Client: My target is a bacterial nucleoside kinase: MGIKNYLIEGGSGTGKTSVATELERRGYHVVHGDRVLAYVGDPETGQALAGPPKGADRIVWGYAHWIWPVDKVRVIAADTTYPVTFFCGGSRNFHKFLDLFDKVFVLDTDVETLNRRLDGRPNEPGFEPAERALVLRYHDTREYLPAGINIDTAGTVQSVVDGILAQLT

My starting binder is a nanobody: QVQLVESGGGLVQPGGSLRLSCAASGFSISNYVMIWVRQAPGKGPEWIAYIAPLGQTGRDDSTKGRFTISRDNAKNTLYLQMTSLKPEDTALYYCARADSGYSALDYRGPGTQVTVSS

Folding the sequences together gives this model.
């Protein structure tokens, strides 16, 4: 009966954008966090930052400083216009607003599928072997991911979304 | 179909100014974190400035306020205004579209060369 907010997180290559798009196609209110919320900043203070300091590993640093504006997340989550809202994307400051979500879903995929999806990014310059290695490491360790309901993404995007929606009942 | 094309580079004297442009097609820049990056020969890439969809901006402190990022969403174009240029600013400058923190850059342009020399 009340407002419900759900978070869909996952590492690079797990299909967050595809899931978000399918939910939106089905008529749900979806906030595409990586597109409309994300900025580069300090996960603890929210202060916007220019980029990695001199000498820092660009990929490691960039991964650690991809955040959402806490006040904006709180405003959207409180909007009574939408009985259900899905926030889809990754943020390194999720600990600041995780309490807003009724459930958290974490998209997961096996390493073989992840590698195939990473290989399938044609015309995406800058995807270096070191970046690939870091993506695979973070997938393995699950550092920077919130606790949540694991959702296997091996199937079609439709079946993945069906599985998520089944958890809401 | 995603393209980013930079322009506005060239040879400039120390203390001079340049305005770089990045024309985007195949997507709306208003929906992405957009970044200016520079890379000098033999050095790693250096993030100069970014602008986020909600208007947050960040600039590298090493430029000491000399570089300003902006965008024109109607023209789908990103800008970098550079002033008080120094020889150490010599680099290939390119714009990039960030996807998520995992990859940081999913598309970038070929870049425009900025050379600061007397």
């Amino acid at each position: 009966m009340g407002i419900k907010n759900y978070l869909i997180e996952g590492g690079s290559g797990t299909g967050k954008t595809s899931v978000a798009t399918e939910l939106e196609r089905r008529g749900y209110h979806v906030v595409h966090g990586d597109r409309v919320l994300a900025y580069v900043g300090d996960p603890e203070t929210g202060q916007a930052l220019a980029g990695p300091p001199k000498g820092a590993d660009r990929i490691v640093w960039g991964y650690a400083h991809w955040i959402w504006p806490v006040d904006k997340v709180r405003v959207i989550a409180a909007d009574t216009t939408y009985p259900v809202t899905f926030f889809c994307g990754g943020s390194r400051n999720f600990h600041k607003f995780l309490d807003l979500f009724d459930k958290v879903f974490v998209l997961d995929t096996d390493v073989e599928t992840l590698n195939r999806r990473l290989d399938g990014r044609p015309n995406e310059p800058g995807f270096e072997p070191a970046e690939r290695a870091l993506v695979l490491r973070y997938h393995d360790t699950r550092e920077y991911l919130p606790a949540g309901i694991n959702i296997d993404t091996a199937g079609t995007v439709q079946s993945v979304v069906d599985g998520i929606l089944a958890q809401l009942t | 179909q995603v393209q980013l094309v930079e322009s506005g580079g060239g040879l400039v004297q120390p203390g001079g100014s340049l305005r770089l442009s990045c024309a985007a097609s195949g997507f709306s820049i208003s929906n992405y974190v957009m970044i200016w990056v520079r890379q000098a020969p033999g050095k790693g890439p250096e993030w100069i400035a970014y602008i986020a969809p909600l208007g947050q901006t960040g600039r590298d402190d090493s430029t000491k306020g000399r570089f300003t990022i902006s965008r024109d969403n109607a023209k789908n174009t990103l800008y970098l205004q550079m002033t008080s240029l120094k020889p150490e600013d010599t680099a290939l400058y390119y714009c990039a579209r960030a996807d998520s923190g995992y990859s940081a850059l999913d598309y970038r342009g070929p870049g425009t060369q900025v050379t600061v020399s007397s």

Where do they meet?

Consultant: The binder's three CDR loops and framework Trp47 cover a patch including the target's aromatic Tyr39, Tyr63 and Trp66, aliphatic Val36 and Val40, and charged Asp34, Arg35 and Arg58. Numbering is sequential along each chain, not an antibody scheme. All structures and binding effects here are computed, so experiments might show something different.

Client: What do Ala52Leu and Gly101Phe do together?

Consultant: They are predicted to improve binding greatly. In CDR2, Leu52 keeps alanine's contact with target Tyr39 and adds Trp66. In CDR3, Gly101 made a backbone hydrogen bond with target Tyr63; Phe101 bonds to target Arg58 instead and nestles among Val40, Pro52, Arg58, Trp61, Gly62 and Trp66. Burying more nonpolar surface probably helps, but the pose also shifts, and this design cannot separate the mutations. It becomes the parent sequence.

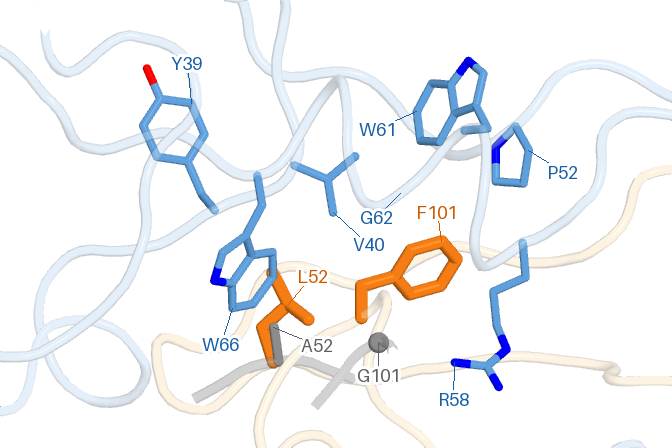
Gly101Phe and Ala52Leu near target Tyr39, Arg58 and Trp66, with the old binder laid onto the new pose, old side chains gray, new ones orange and target residues blue. Each close-up shows one of several predicted models, with close polar atoms joined by dashes; the discussion ignores those that don't recur across predictions.

Client: And Ser100Met with Asp106Glu?

Consultant: That pair is computed to be highly unfavorable. Ser100 rested against target Trp66, while Asp106 only grazed target Arg121 and Glu124. The design cannot be placed reliably, so contacts offer no explanation.

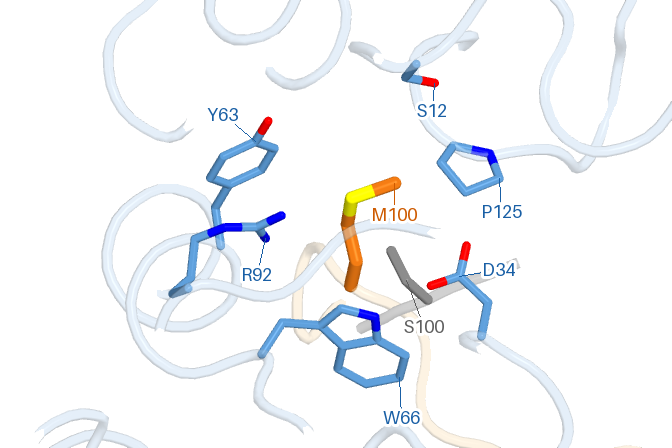
Ser100Met near target Asp34, Tyr63 and Trp66.

Client: What about Leu54Val in CDR2?

Consultant: It is predicted to improve binding. Both side chains touch target Val36 and Leu37, and binder Tyr50 gains packing against target Ala50. The shorter valine may let the loop settle better while preserving its hydrophobic contacts. Val54 joins the parent sequence.

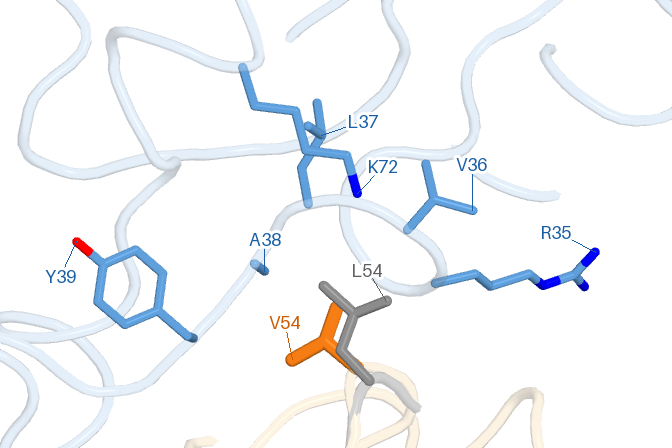
Leu54Val beside target Val36 and Leu37.

Client: And Val54Trp at the same position?

Consultant: This is predicted to impair binding. Tryptophan keeps target Val36, trades Leu37 for Tyr39 and hydrogen-bonds to the Ala38 backbone. However, binder Gln56 loses its packing against target Val40 and its bond to Leu49, suggesting that the bulky ring disturbs a useful neighbor.

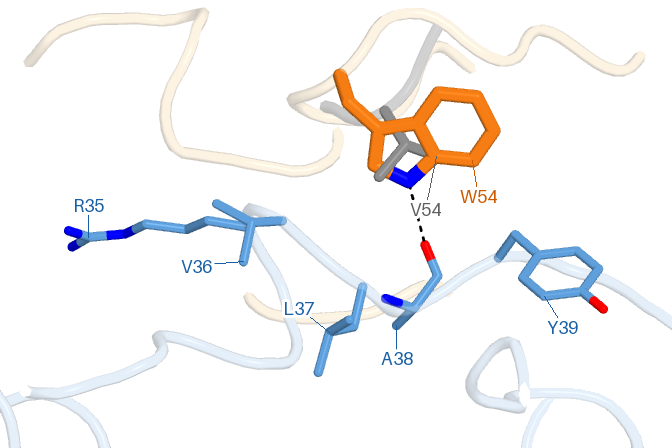
Val54Trp near target Val36, Ala38 and Tyr39.

Client: How does Pro53Arg fare?

Consultant: It is computed to be strongly unfavorable. Pro53, in CDR2, lay against target Arg35. Arginine adds a hydrogen bond to the target's Asp34 backbone but brings its positive charge close to Arg35, and binder Asn31 and Ile35 lose contacts. Repulsion and the loss of proline's rigidity may both contribute.

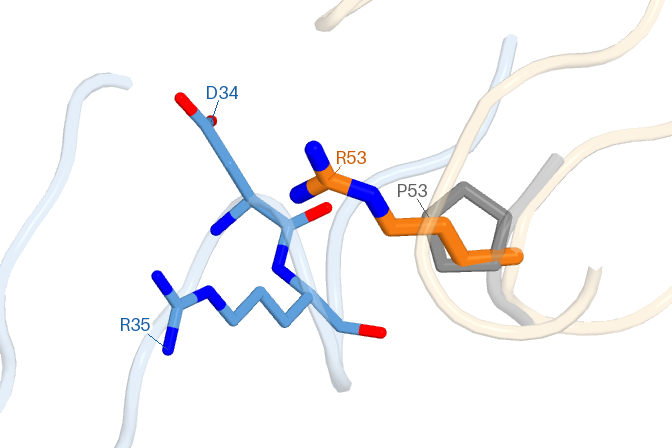
Pro53Arg beside target Asp34 and Arg35.

Client: What does Gln56Tyr do?

Consultant: The mutation is predicted to impair binding. Gln56, in CDR2, hydrogen-bonded to the backbone of target Val40 and Leu49, whereas tyrosine just leans on target Tyr39. A ring contact apparently cannot replace the amide's bonds.

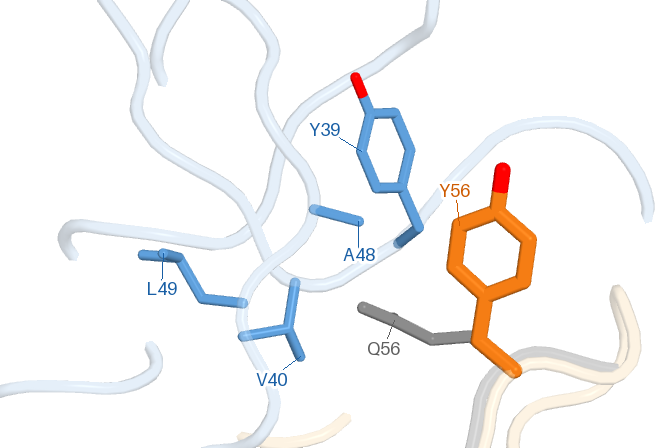
Gln56Tyr near target Tyr39, Val40 and Leu49.

Client: And Asn31Asp in CDR1?

Consultant: It is computed to be about neutral. Either residue touches target Arg35. Aspartate could in principle form a salt bridge there, but none appears, and the parent sequence keeps Asn31.

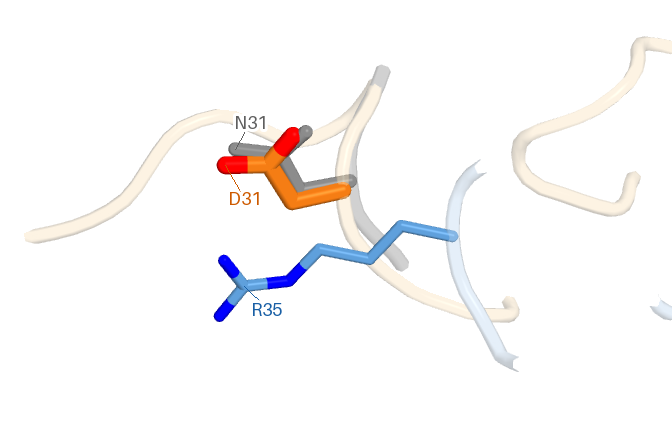
Asn31Asp beside target Arg35.

Client: What about Ala104Pro with Leu105Ala in CDR3?

Consultant: Predicted binding is essentially unchanged. Position 104 moves from target Phe127 to Ile59 and Val135, while position 105 goes from resting on target Arg58 to merely brushing it and Phe127. Gains and losses may cancel, or neither may matter much. Neither mutation is kept.

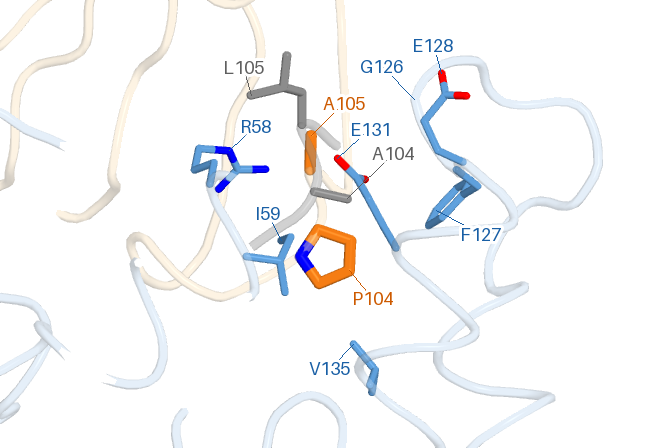
Ala104Pro and Leu105Ala near target Arg58, Ile59, Phe127 and Val135.

Client: And Leu105Tyr with Tyr107Val?

Consultant: This design is also computed to be roughly neutral, so the parent sequence stands. Tyr105 meets target Arg58 as leucine did. Val107 gives up tyrosine's contact with target Pro122, and binder Ile35 leaves target Arg58, so those contacts seem dispensable here.

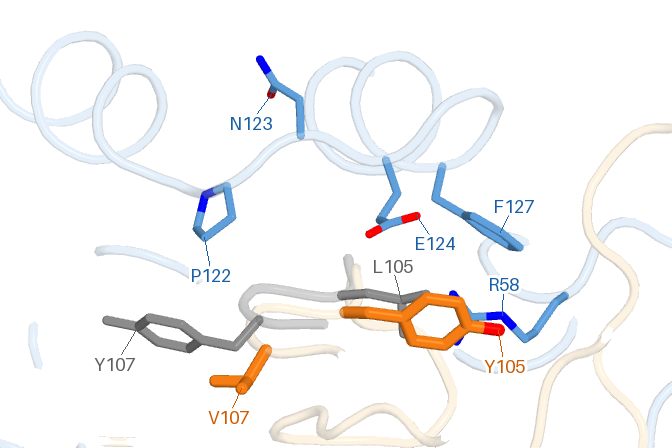
Leu105Tyr and Tyr107Val near target Arg58 and Pro122.

Client: What happens with Tyr50Lys and Tyr102Thr?

Consultant: They are predicted to impair binding severely. Tyr50 touched target Val40 and Ala50, bonding to the latter's backbone, while Tyr102 lay against target Ile59, Gly62, Tyr63 and Trp66. No dependable pose emerges for the design. Stripping two rings from largely nonpolar surfaces is a plausible cause, though their shares are unknown.

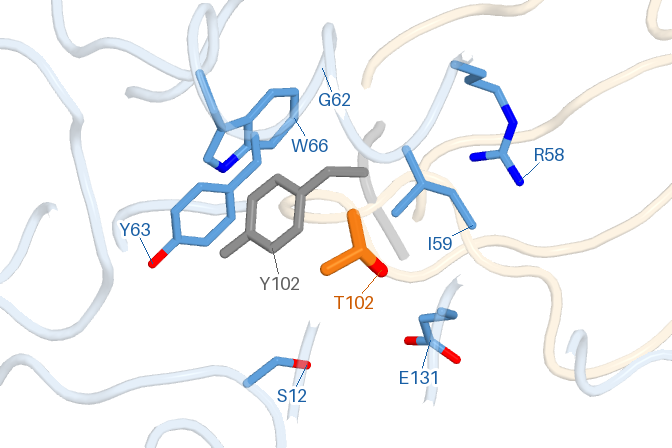
Tyr102Thr, laid onto the earlier design's pose, near target Ile59, Tyr63 and Trp66.

Client: How about Phe101Gly with Leu105Phe?

Consultant: The pair is computed to be very unfavorable. Glycine abandons the target pocket around Trp61 and Trp66, making only a backbone bond to Asp34. Phe105 loses leucine's hold on target Arg58, and binder Ile35, Trp47 and Tyr50 shed contacts too.

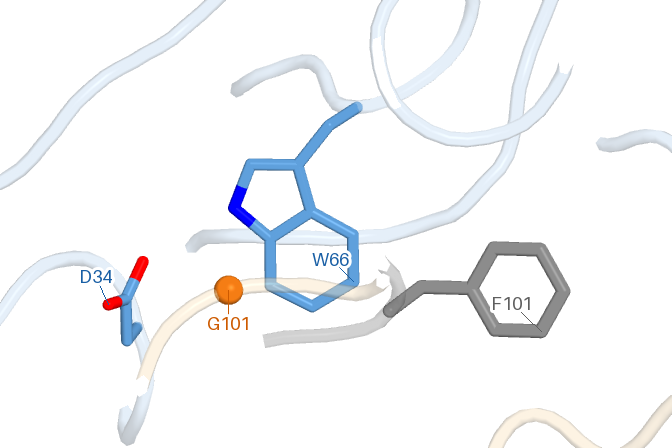
Phe101Gly near target Asp34 and Trp66, with the old binder laid onto the new pose.

Client: And Phe101Gly alone?

Consultant: It is predicted to impair binding, though less than the pair. Again a bond to target Asp34 replaces the pocket contacts, and binder Ile35, Trp47 and Tyr50 lose packing, although binder Tyr107 gains a bond to target Arg121. This isolates the value of Phe101 and suggests that Leu105Phe adds harm once that ring is gone.

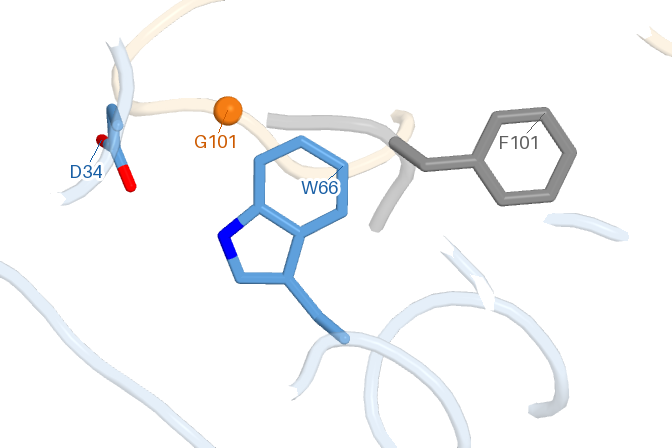
Phe101Gly beside target Asp34 and Trp66, with the old binder overlaid on the new pose.

Client: What do Val54Gly and Phe101Pro do?

Consultant: Together they are predicted to impair binding greatly. Gly54 no longer reaches target Val36 or Leu37. Pro101 retains the backbone bond to target Arg58 but packs only against Trp66, and the pose shifts. Two hydrophobic footholds appear to weaken at once.

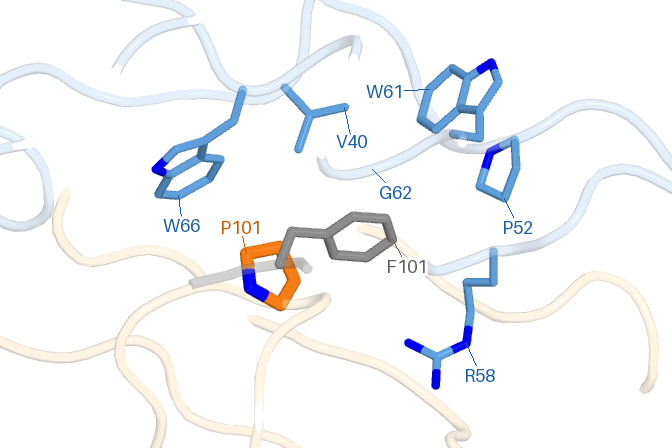
Phe101Pro among target Val40, Arg58, Trp61 and Trp66.

Client: And Gln56Val?

Consultant: That is computed to be unfavorable. Valine's side chain cannot make glutamine's hydrogen bonds to target Val40 and Leu49, and it finds no lasting contact. As with tyrosine, losing those bonds is the likely cost.

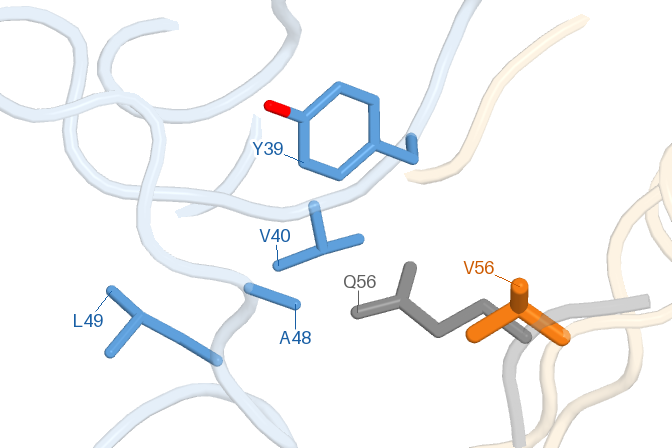
Gln56Val near target Val40 and Leu49.

Client: What about Pro53Trp with Gln56Trp?

Consultant: The design is computed to be highly unfavorable. Trp53 extends from target Arg35 to Asp34 and Trp66, but Trp56 touches target Val40 without glutamine's hydrogen bonds. Binder Asn31, Tyr50 and Val54 also lose contacts, so the large rings may crowd the interface.

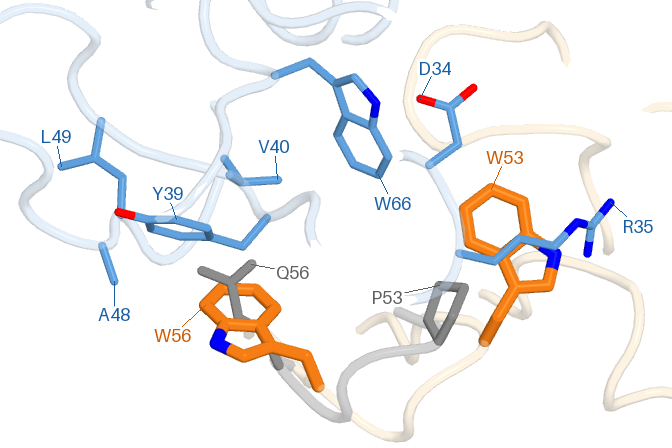
Gln56Trp and Pro53Trp near target Arg35, Val40 and Trp66.

Client: And Tyr50Leu with Ser100Trp?

Consultant: These are predicted to impair binding sharply. Leu50 loses tyrosine's contacts with target Val40 and Ala50 and only skims Ala48. Trp100 keeps target Trp66 and adds Asp34, but the pose shifts, and binder Phe101 exchanges target Val40 for Tyr63. Either mutation could be responsible.

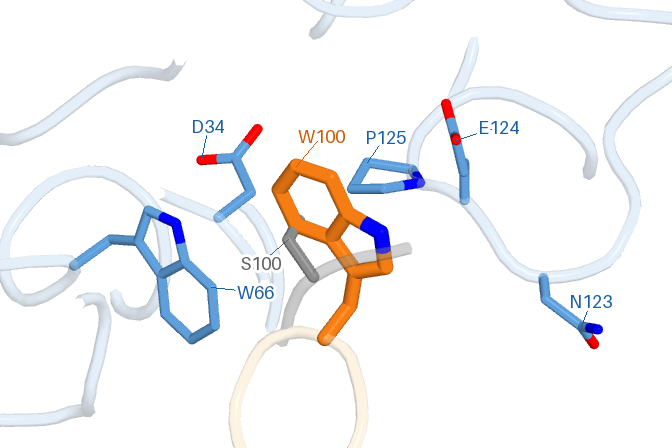
Ser100Trp near target Asp34 and Trp66.

Client: How does Phe101Pro fare alone?

Consultant: It is computed to be unfavorable, though less so than with Val54Gly, which suggests that Val54 contributes. Of the target pocket, proline reaches only Trp66, and binder Ile35, Trp47 and Tyr50 lose contacts. Like glycine, it seems too small to fill the space.

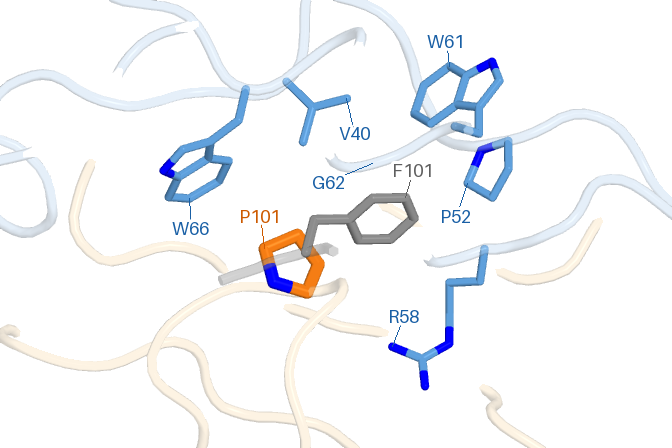
Phe101Pro among target Pro52, Trp61 and Trp66.

Client: What about Ala104Asn with Tyr107Leu?

Consultant: Predicted binding stays about the same. Asn104 swaps contact with target Phe127 for hydrogen bonds to Glu131, Leu107 loses target Pro122, and binder Leu105 gains target Glu124. The new bonds may merely replace ones to water. Neither mutation is kept.

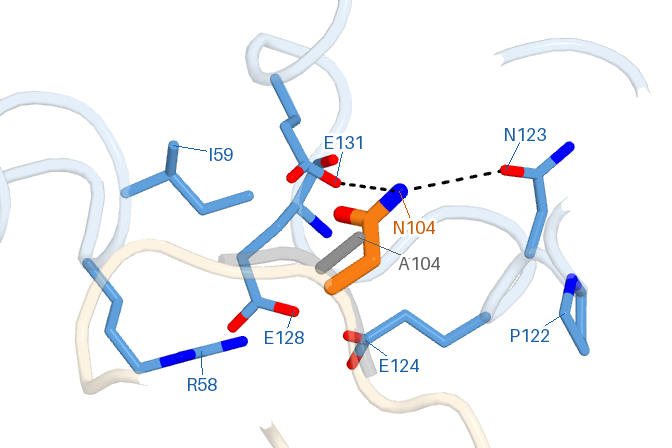
Ala104Asn near target Glu124 and Glu131.

Client: Which design is best overall?

Consultant: The one carrying Ala52Leu, Leu54Val and Gly101Phe. It is predicted to improve binding greatly over the start, with a confidently modelled interface: QVQLVESGGGLVQPGGSLRLSCAASGFSISNYVMIWVRQAPGKGPEWIAYILPVGQTGRDDSTKGRFTISRDNAKNTLYLQMTSLKPEDTALYYCARADSFYSALDYRGPGTQVTVSS

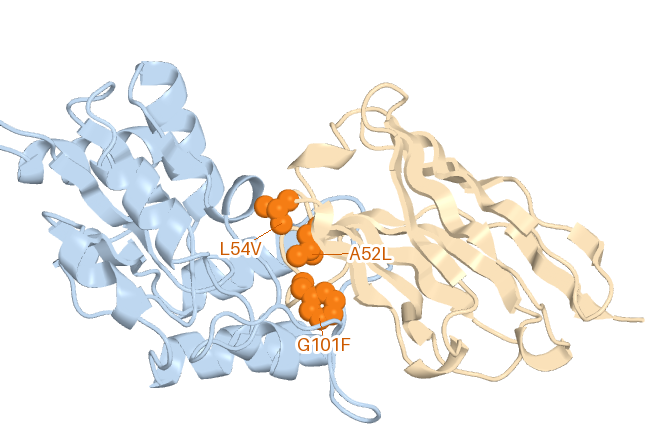
The whole final complex, with the target pale blue, the binder pale orange and side chains that differ from the start as orange spheres.

Client: So what does this target want from a binder?

Consultant: The predictions favor a large hydrophobic ring at binder position 101, where phenylalanine fills the target pocket lined by Val40, Pro52, Arg58, Trp61, Gly62 and Trp66. In CDR2, they favor compact valine at 54, glutamine at 56 to hydrogen-bond with the target backbone, and proline at 53. Binder Leu52, Tyr50, Tyr102 and a small Ser100 also look worth keeping, though that evidence comes only from paired mutations. Binder positions 31, 104, 105 and 107 tolerate some change without gain. The predictions argue against shrinking 101, adding bulk at 54, replacing the amide at 56, or placing positive charge beside target Arg35.